Biochemist: The target is PTS fructose transporter subunit IIA: MDIESILVAERTFADIETTSKKRAIEKASDLISSVESGFNAQQLYNNLIAREKLGPTAIGNGIAIPHCRIACSSTIGSLFRLSSGIDFGALDDLPVRIMFVLLVPQHETADHLRTLAMLARKFESEMYRNGLLEAQDSRELFEMALVDNEEMLHPNVAS

The starting nanobody is: QVQLQESGGGLVQAGGSLRLSCAKSGRGFRPLLMGWFRQAPGKEREFVAAILWQLGTTNYADSVKGRFTILRDKGMNTAYLQMNSLEPEDTAVYYCAAEAVRSRSGGEYDFWGQGTQVTVSS

Structural biologist: Every structure and binding change here is a computed prediction rather than a measurement.

Biochemist: Numbering each chain sequentially, take binder mutant R30E+L55T. R30 in CDR1 forms a salt bridge with target E124. L55 in CDR2 lies against target T57, I59, H67 and L116, with a backbone hydrogen bond to R51. Does the mutant bind more tightly than our baseline, the starting design?

Structural biologist: No, it is predicted to bind far less tightly. No reliable pose emerges, so its contacts are unknown. Glutamate may repel target E124, and threonine offers less hydrophobic surface than leucine, but either replacement could be responsible.

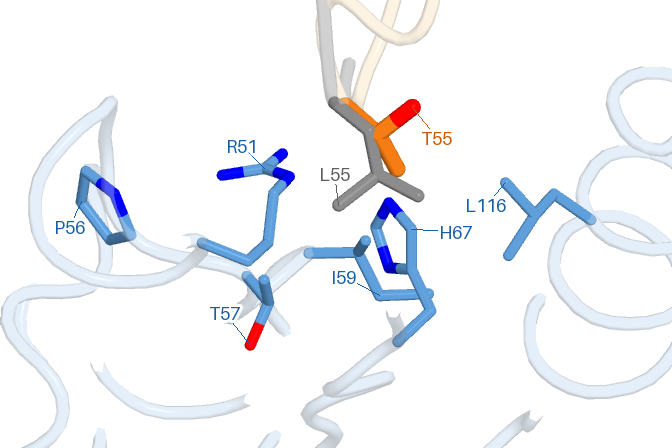
L55T overlaid on the baseline pose near target R51, I59, H67 and L116, with the old side chain gray, the new one orange and target residues blue. These views use one predicted model apiece and draw its polar contacts as dashes; the description keeps to bonds found in a majority of the models.

Biochemist: In CDR3, E99 pairs with target R114 and R121, A100 has a backbone hydrogen bond to R121, and Y109 grazes R114. True or false: R30S+E99I+A100L+Y109T, which also replaces the partner of target E124, weakens binding.

Structural biologist: True, predicted binding is much weaker, and the binder cannot be placed with confidence. Removing the charges of R30 and E99 is a plausible cause, though no replacement is isolated.

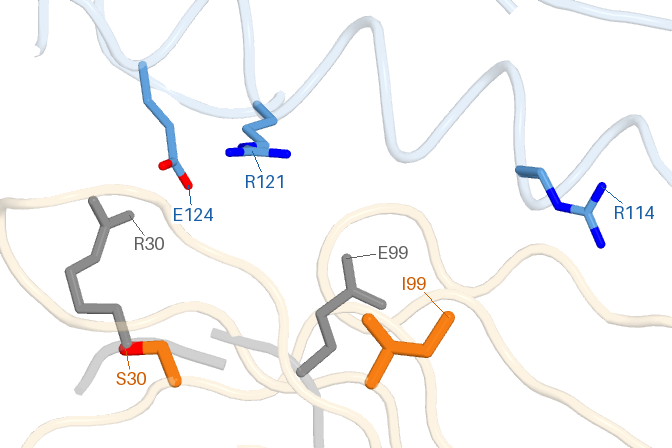
E99I and R30S with target R114, R121 and E124.

Biochemist: The binder's own T57, in CDR2, hydrogen-bonds to target H67 and touches L113 and L116, while G28 in CDR1 has no stable contact. If I order G28L+T57W, should it bind better or worse?

Structural biologist: Worse; computed binding drops. L28 makes no stable contact either, and W57 meets target T57, I59, H67 and L116. The binder shifts, gaining some contacts but losing others, including L52 against target L116 and the bond from L55 to target R51. Tryptophan may be too bulky for the original fit.

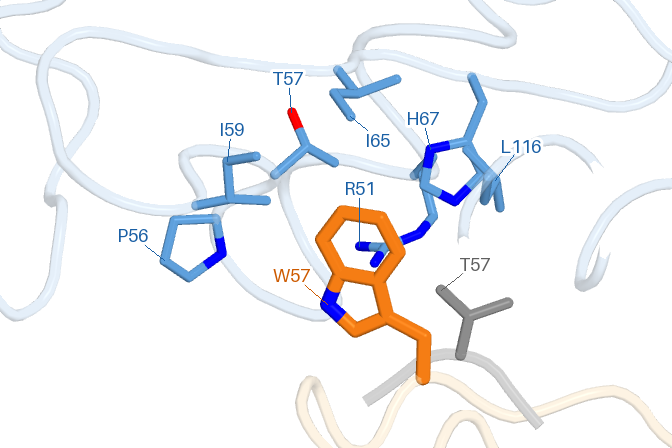
Binder T57W beside target T57, I59, H67 and L116.

Biochemist: In CDR3, R102 only brushes target E124, and G106 brushes target R121. Should I expect R102T+G106P to leave binding intact or change it?

Structural biologist: Expect a change for the better, making this the baseline. T102 hardly reaches target R121, but P106 rests against it. Proline may add packing and stiffen the loop, while losing R102 may ease repulsion near the target's arginines. Their shares cannot be separated.

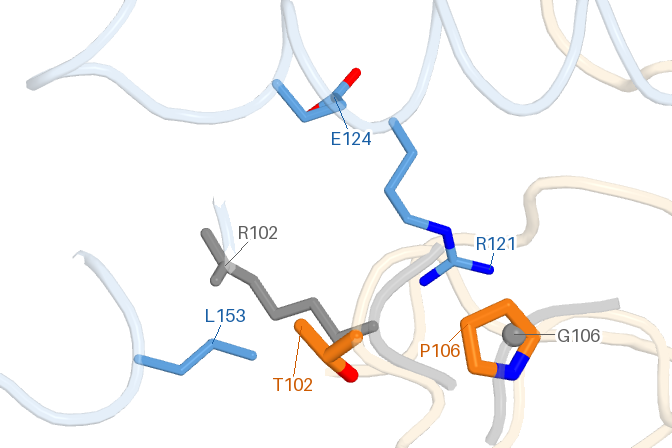
R102T and G106P near target R121 and E124.

Biochemist: Binder T57 now sits against target L113 and L116. Does T57D strengthen binding?

Structural biologist: Yes, modelled binding strengthens, and D57 joins the baseline. It forms a salt bridge with target R51, hydrogen-bonds to H67 and contacts L116, while binder L52 gains contact with target L113. A short acidic side chain seems to complement the arginine without crowding the site.

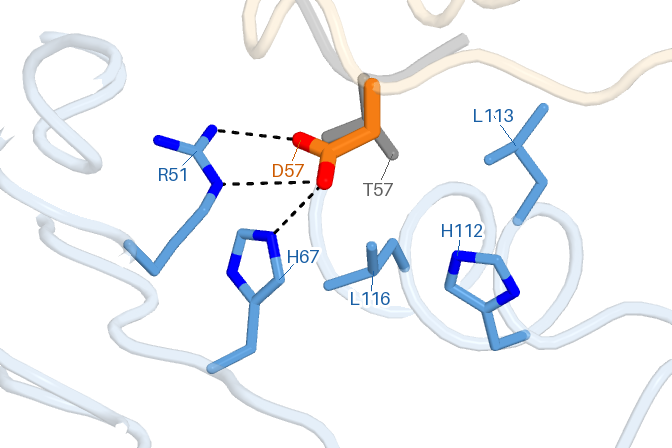
T57D with target R51, H67 and L116.

Biochemist: E99K replaces the binder's salt-bridge partner for target R114 and R121. Does it bind more tightly than the baseline?

Structural biologist: No, far less tightly in the prediction. K99 puts a positive charge beside target R121, the salt bridges go, and binder P106 loses its packing. New contacts with target A110 and H154 do not compensate. As a lone replacement, this argues strongly for an acid at 99.

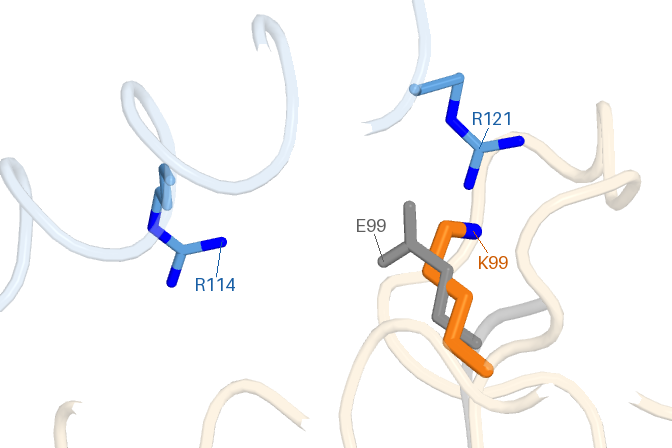
E99K beside target R114 and R121.

Biochemist: In CDR2, A50 skims target L113, and L52 nestles against L113, L116 and A117. In CDR3, V101 contacts target E124 and makes a backbone hydrogen bond to R121, which T102 grazes. Would A50K+L52E+V101A+T102Y be a better or worse binder to order?

Structural biologist: Much worse, by prediction, with no dependable pose to inspect. I suspect the cost of putting charges against a hydrophobic patch, although the CDR3 replacements could contribute.

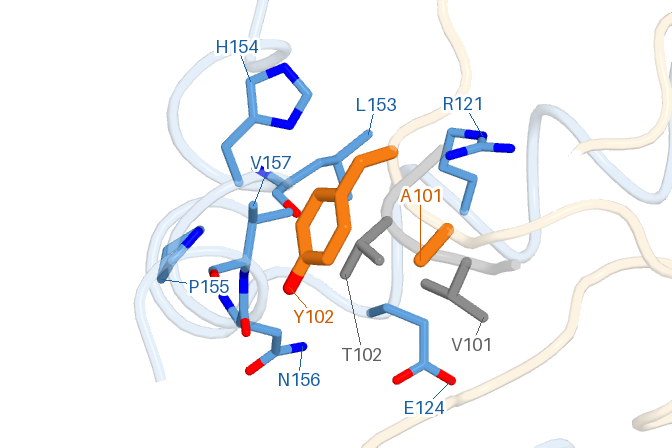
T102Y and V101A overlaid on the baseline pose near target R121, E124 and P155.

Biochemist: Binder D57 engages target R51, H67 and L116. Binder V101 and S103 have backbone hydrogen bonds to target R121, with T102 nearby. True or false: D57T+V101L+T102R+S103N makes a weaker binder.

Structural biologist: True, it is predicted to be weaker. Binder T57 keeps the hydrogen bond to target H67 but loses the R51 salt bridge. L101 adds packing on target R121, N103 loses the bond there, and R102 just reaches target E124. Undoing the helpful T57D probably explains at least part of the drop.

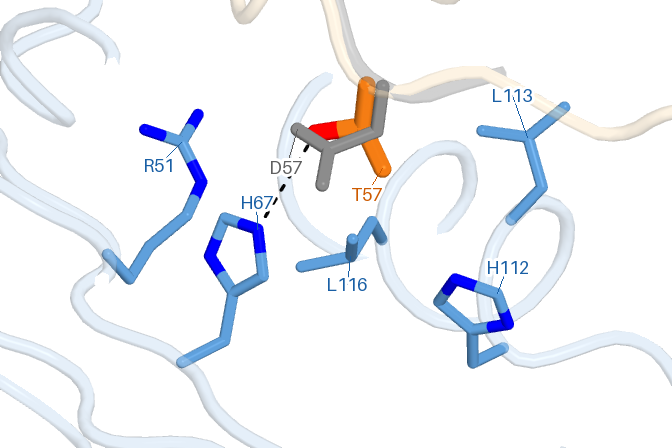
D57T near target R51, H67, L113 and L116.

Biochemist: L33 in CDR1 leans on target L113 and R114, and binder L55 still covers target T57, I59, H67 and L116. Should L33H+L55I preserve binding or change it?

Structural biologist: The prediction is a large change for the worse. H33 makes only glancing contact. I55 keeps the backbone bond to target R51 but packs only against I59, and binder E99 loses its bridge to target R114. Leucine's shape and hydrophobicity may matter at either position or both.

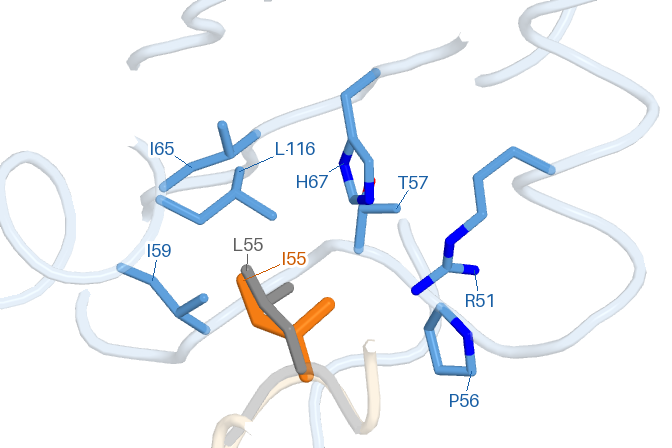
L55I among target R51, T57, I59, H67 and L116.

Biochemist: Binder D57 pairs with target R51, and P106 rests on target R121. Does D57E+P106L strengthen binding?

Structural biologist: No, computed binding gets weaker. E57 keeps aspartate's contacts, L106 touches target A117 and R121, and framework K74 reaches target L91. However, binder E99 loses its bridge to target R114. The larger side chains may nudge the interface, or the loop may miss proline's rigidity.

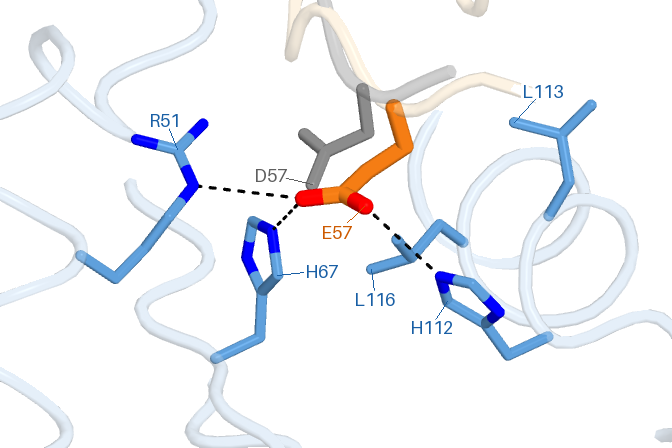
D57E with target R51, H67 and L116.

Biochemist: Q54 in CDR2 lightly touches target I59. Binder A100, V101 and S103 make backbone hydrogen bonds to target R121, and V101 also meets E124. Does Q54S+A100S+V101I+S103G bind more tightly than the baseline?

Structural biologist: Yes, it is predicted to bind more tightly, and it becomes the baseline. The backbone bonds persist, S54 settles against target I59, and I101 contacts R121 as well as E124. Isoleucine's extra carbon may improve packing and glycine may relax the loop, but no single replacement can take the credit.

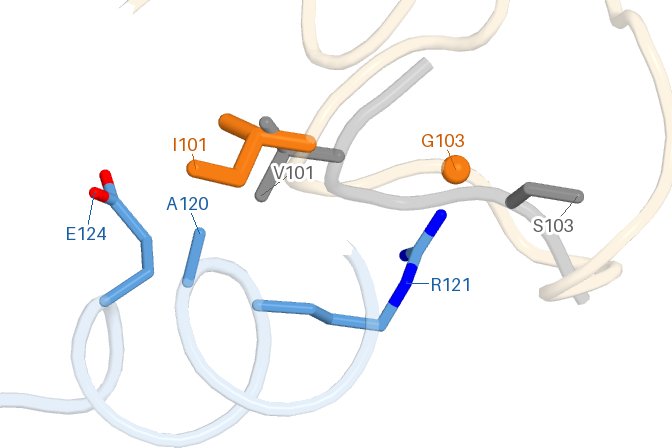
V101I and S103G near target A120, R121 and E124.

Biochemist: Binder L52 lies on target L113, L116 and A117, and E99 bridges target R114 and R121. True or false: L52Y+E99L weakens binding.

Structural biologist: True, modelled binding is far weaker. Y52 retains only target L116, and L99 touches A117 and R121 without pairing charges. Some contacts appear elsewhere, but binder S54, L55 and D57 all lose packing. Losing the acid probably hurts, consistent with E99K, and tyrosine may crowd CDR2.

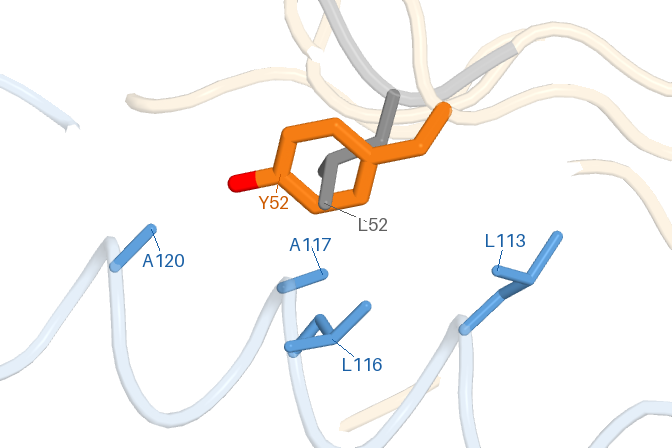
L52Y beside target L113, L116 and A117.

Biochemist: L32 in CDR1 contacts target A117 and R121, while T58 in CDR2 skims target H112 and L113. Before I order L32M+T58Q, is it better or worse than the baseline?

Structural biologist: Worse; predicted binding falls steeply. Yet M32 keeps the same partners and Q58 still skims target L113. The contacts do not explain this loss.

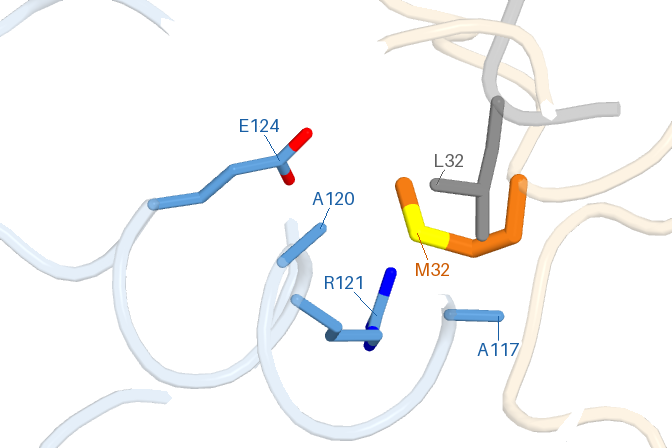
L32M with target A117 and R121.

Biochemist: Binder I51 brushes target L113, next to L52 on the hydrophobic patch. Binder I101 and G103 have backbone bonds to target R121, and I101 packs against it and E124. Should I expect I51V+L52N+I101V+G103Q to leave binding intact?

Structural biologist: No, expect it to be much worse. V51 has no steady contact, N52 scarcely meets the patch, and S54 leaves target I59. At target R121, V101 loses the packing and Q103 the backbone bond. Polar asparagine on a hydrophobic surface is one likely cause, and a looser CDR3 fit another.

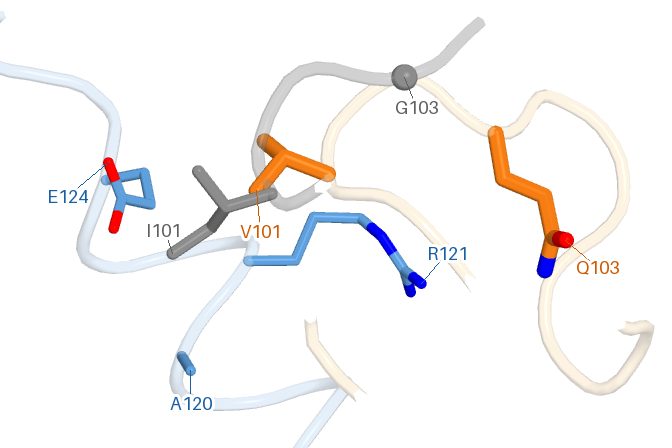
I101V and G103Q near target R121 and E124.

Biochemist: Binder S54 sits against target I59. Does S54Q strengthen binding?

Structural biologist: No, predicted binding stays about the same, so the baseline keeps serine. Q54 hydrogen-bonds to the backbone of target I59, perhaps an even trade for the packing. This suggests Q54S contributes little to the earlier gain.

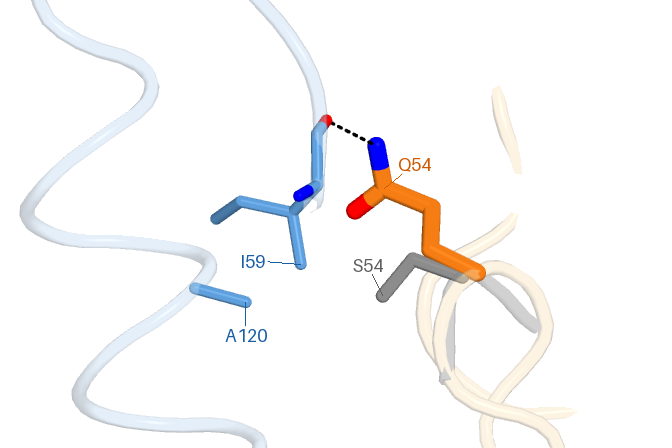
S54Q with target I59 and A120.

Biochemist: Which design is best overall?

Structural biologist: The one carrying Q54S+T57D+A100S+V101I+R102T+S103G+G106P. It has a confidently modelled interface and is predicted to bind far better than the start: QVQLQESGGGLVQAGGSLRLSCAKSGRGFRPLLMGWFRQAPGKEREFVAAILWSLGDTNYADSVKGRFTILRDKGMNTAYLQMNSLEPEDTAVYYCAAESITGRSPGEYDFWGQGTQVTVSS

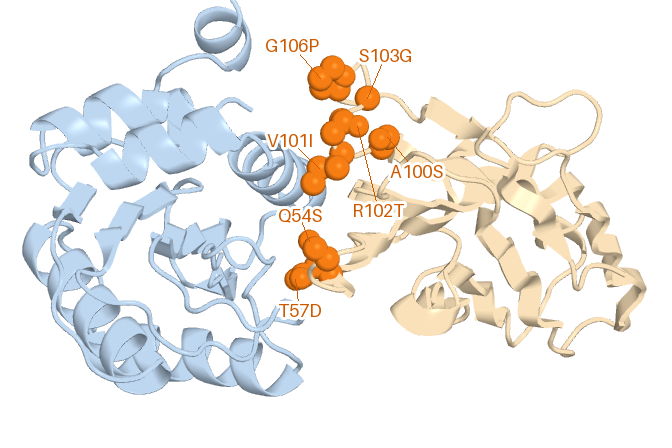
The final complex, with the target pale blue, the binder pale orange and side chains that differ from the start as orange spheres.

Biochemist: What does this target want from a binder?

Structural biologist: The predictions favor acids facing its arginines: binder E99 for target R114 and R121, and binder D57 for target R51 and nearby H67. Single replacements support both. They also favor leucines at binder positions 32, 33, 52 and 55, covering the target's helical L113, L116 and A117 and extending to I59, though that evidence comes from combined replacements.

In CDR3, the favored arrangement has backbone hydrogen bonds to target R114 and R121, with binder I101 and P106 packed against the latter. Binder R30 supplies a positive partner for target E124, and position 54 accepts serine or glutamine.

Above all, avoid a positive charge at binder position 99. Mutants that otherwise remove the charge at 30 or 99, go larger than aspartate at 57, or replace those leucines, even conservatively, are also predicted to bind less well.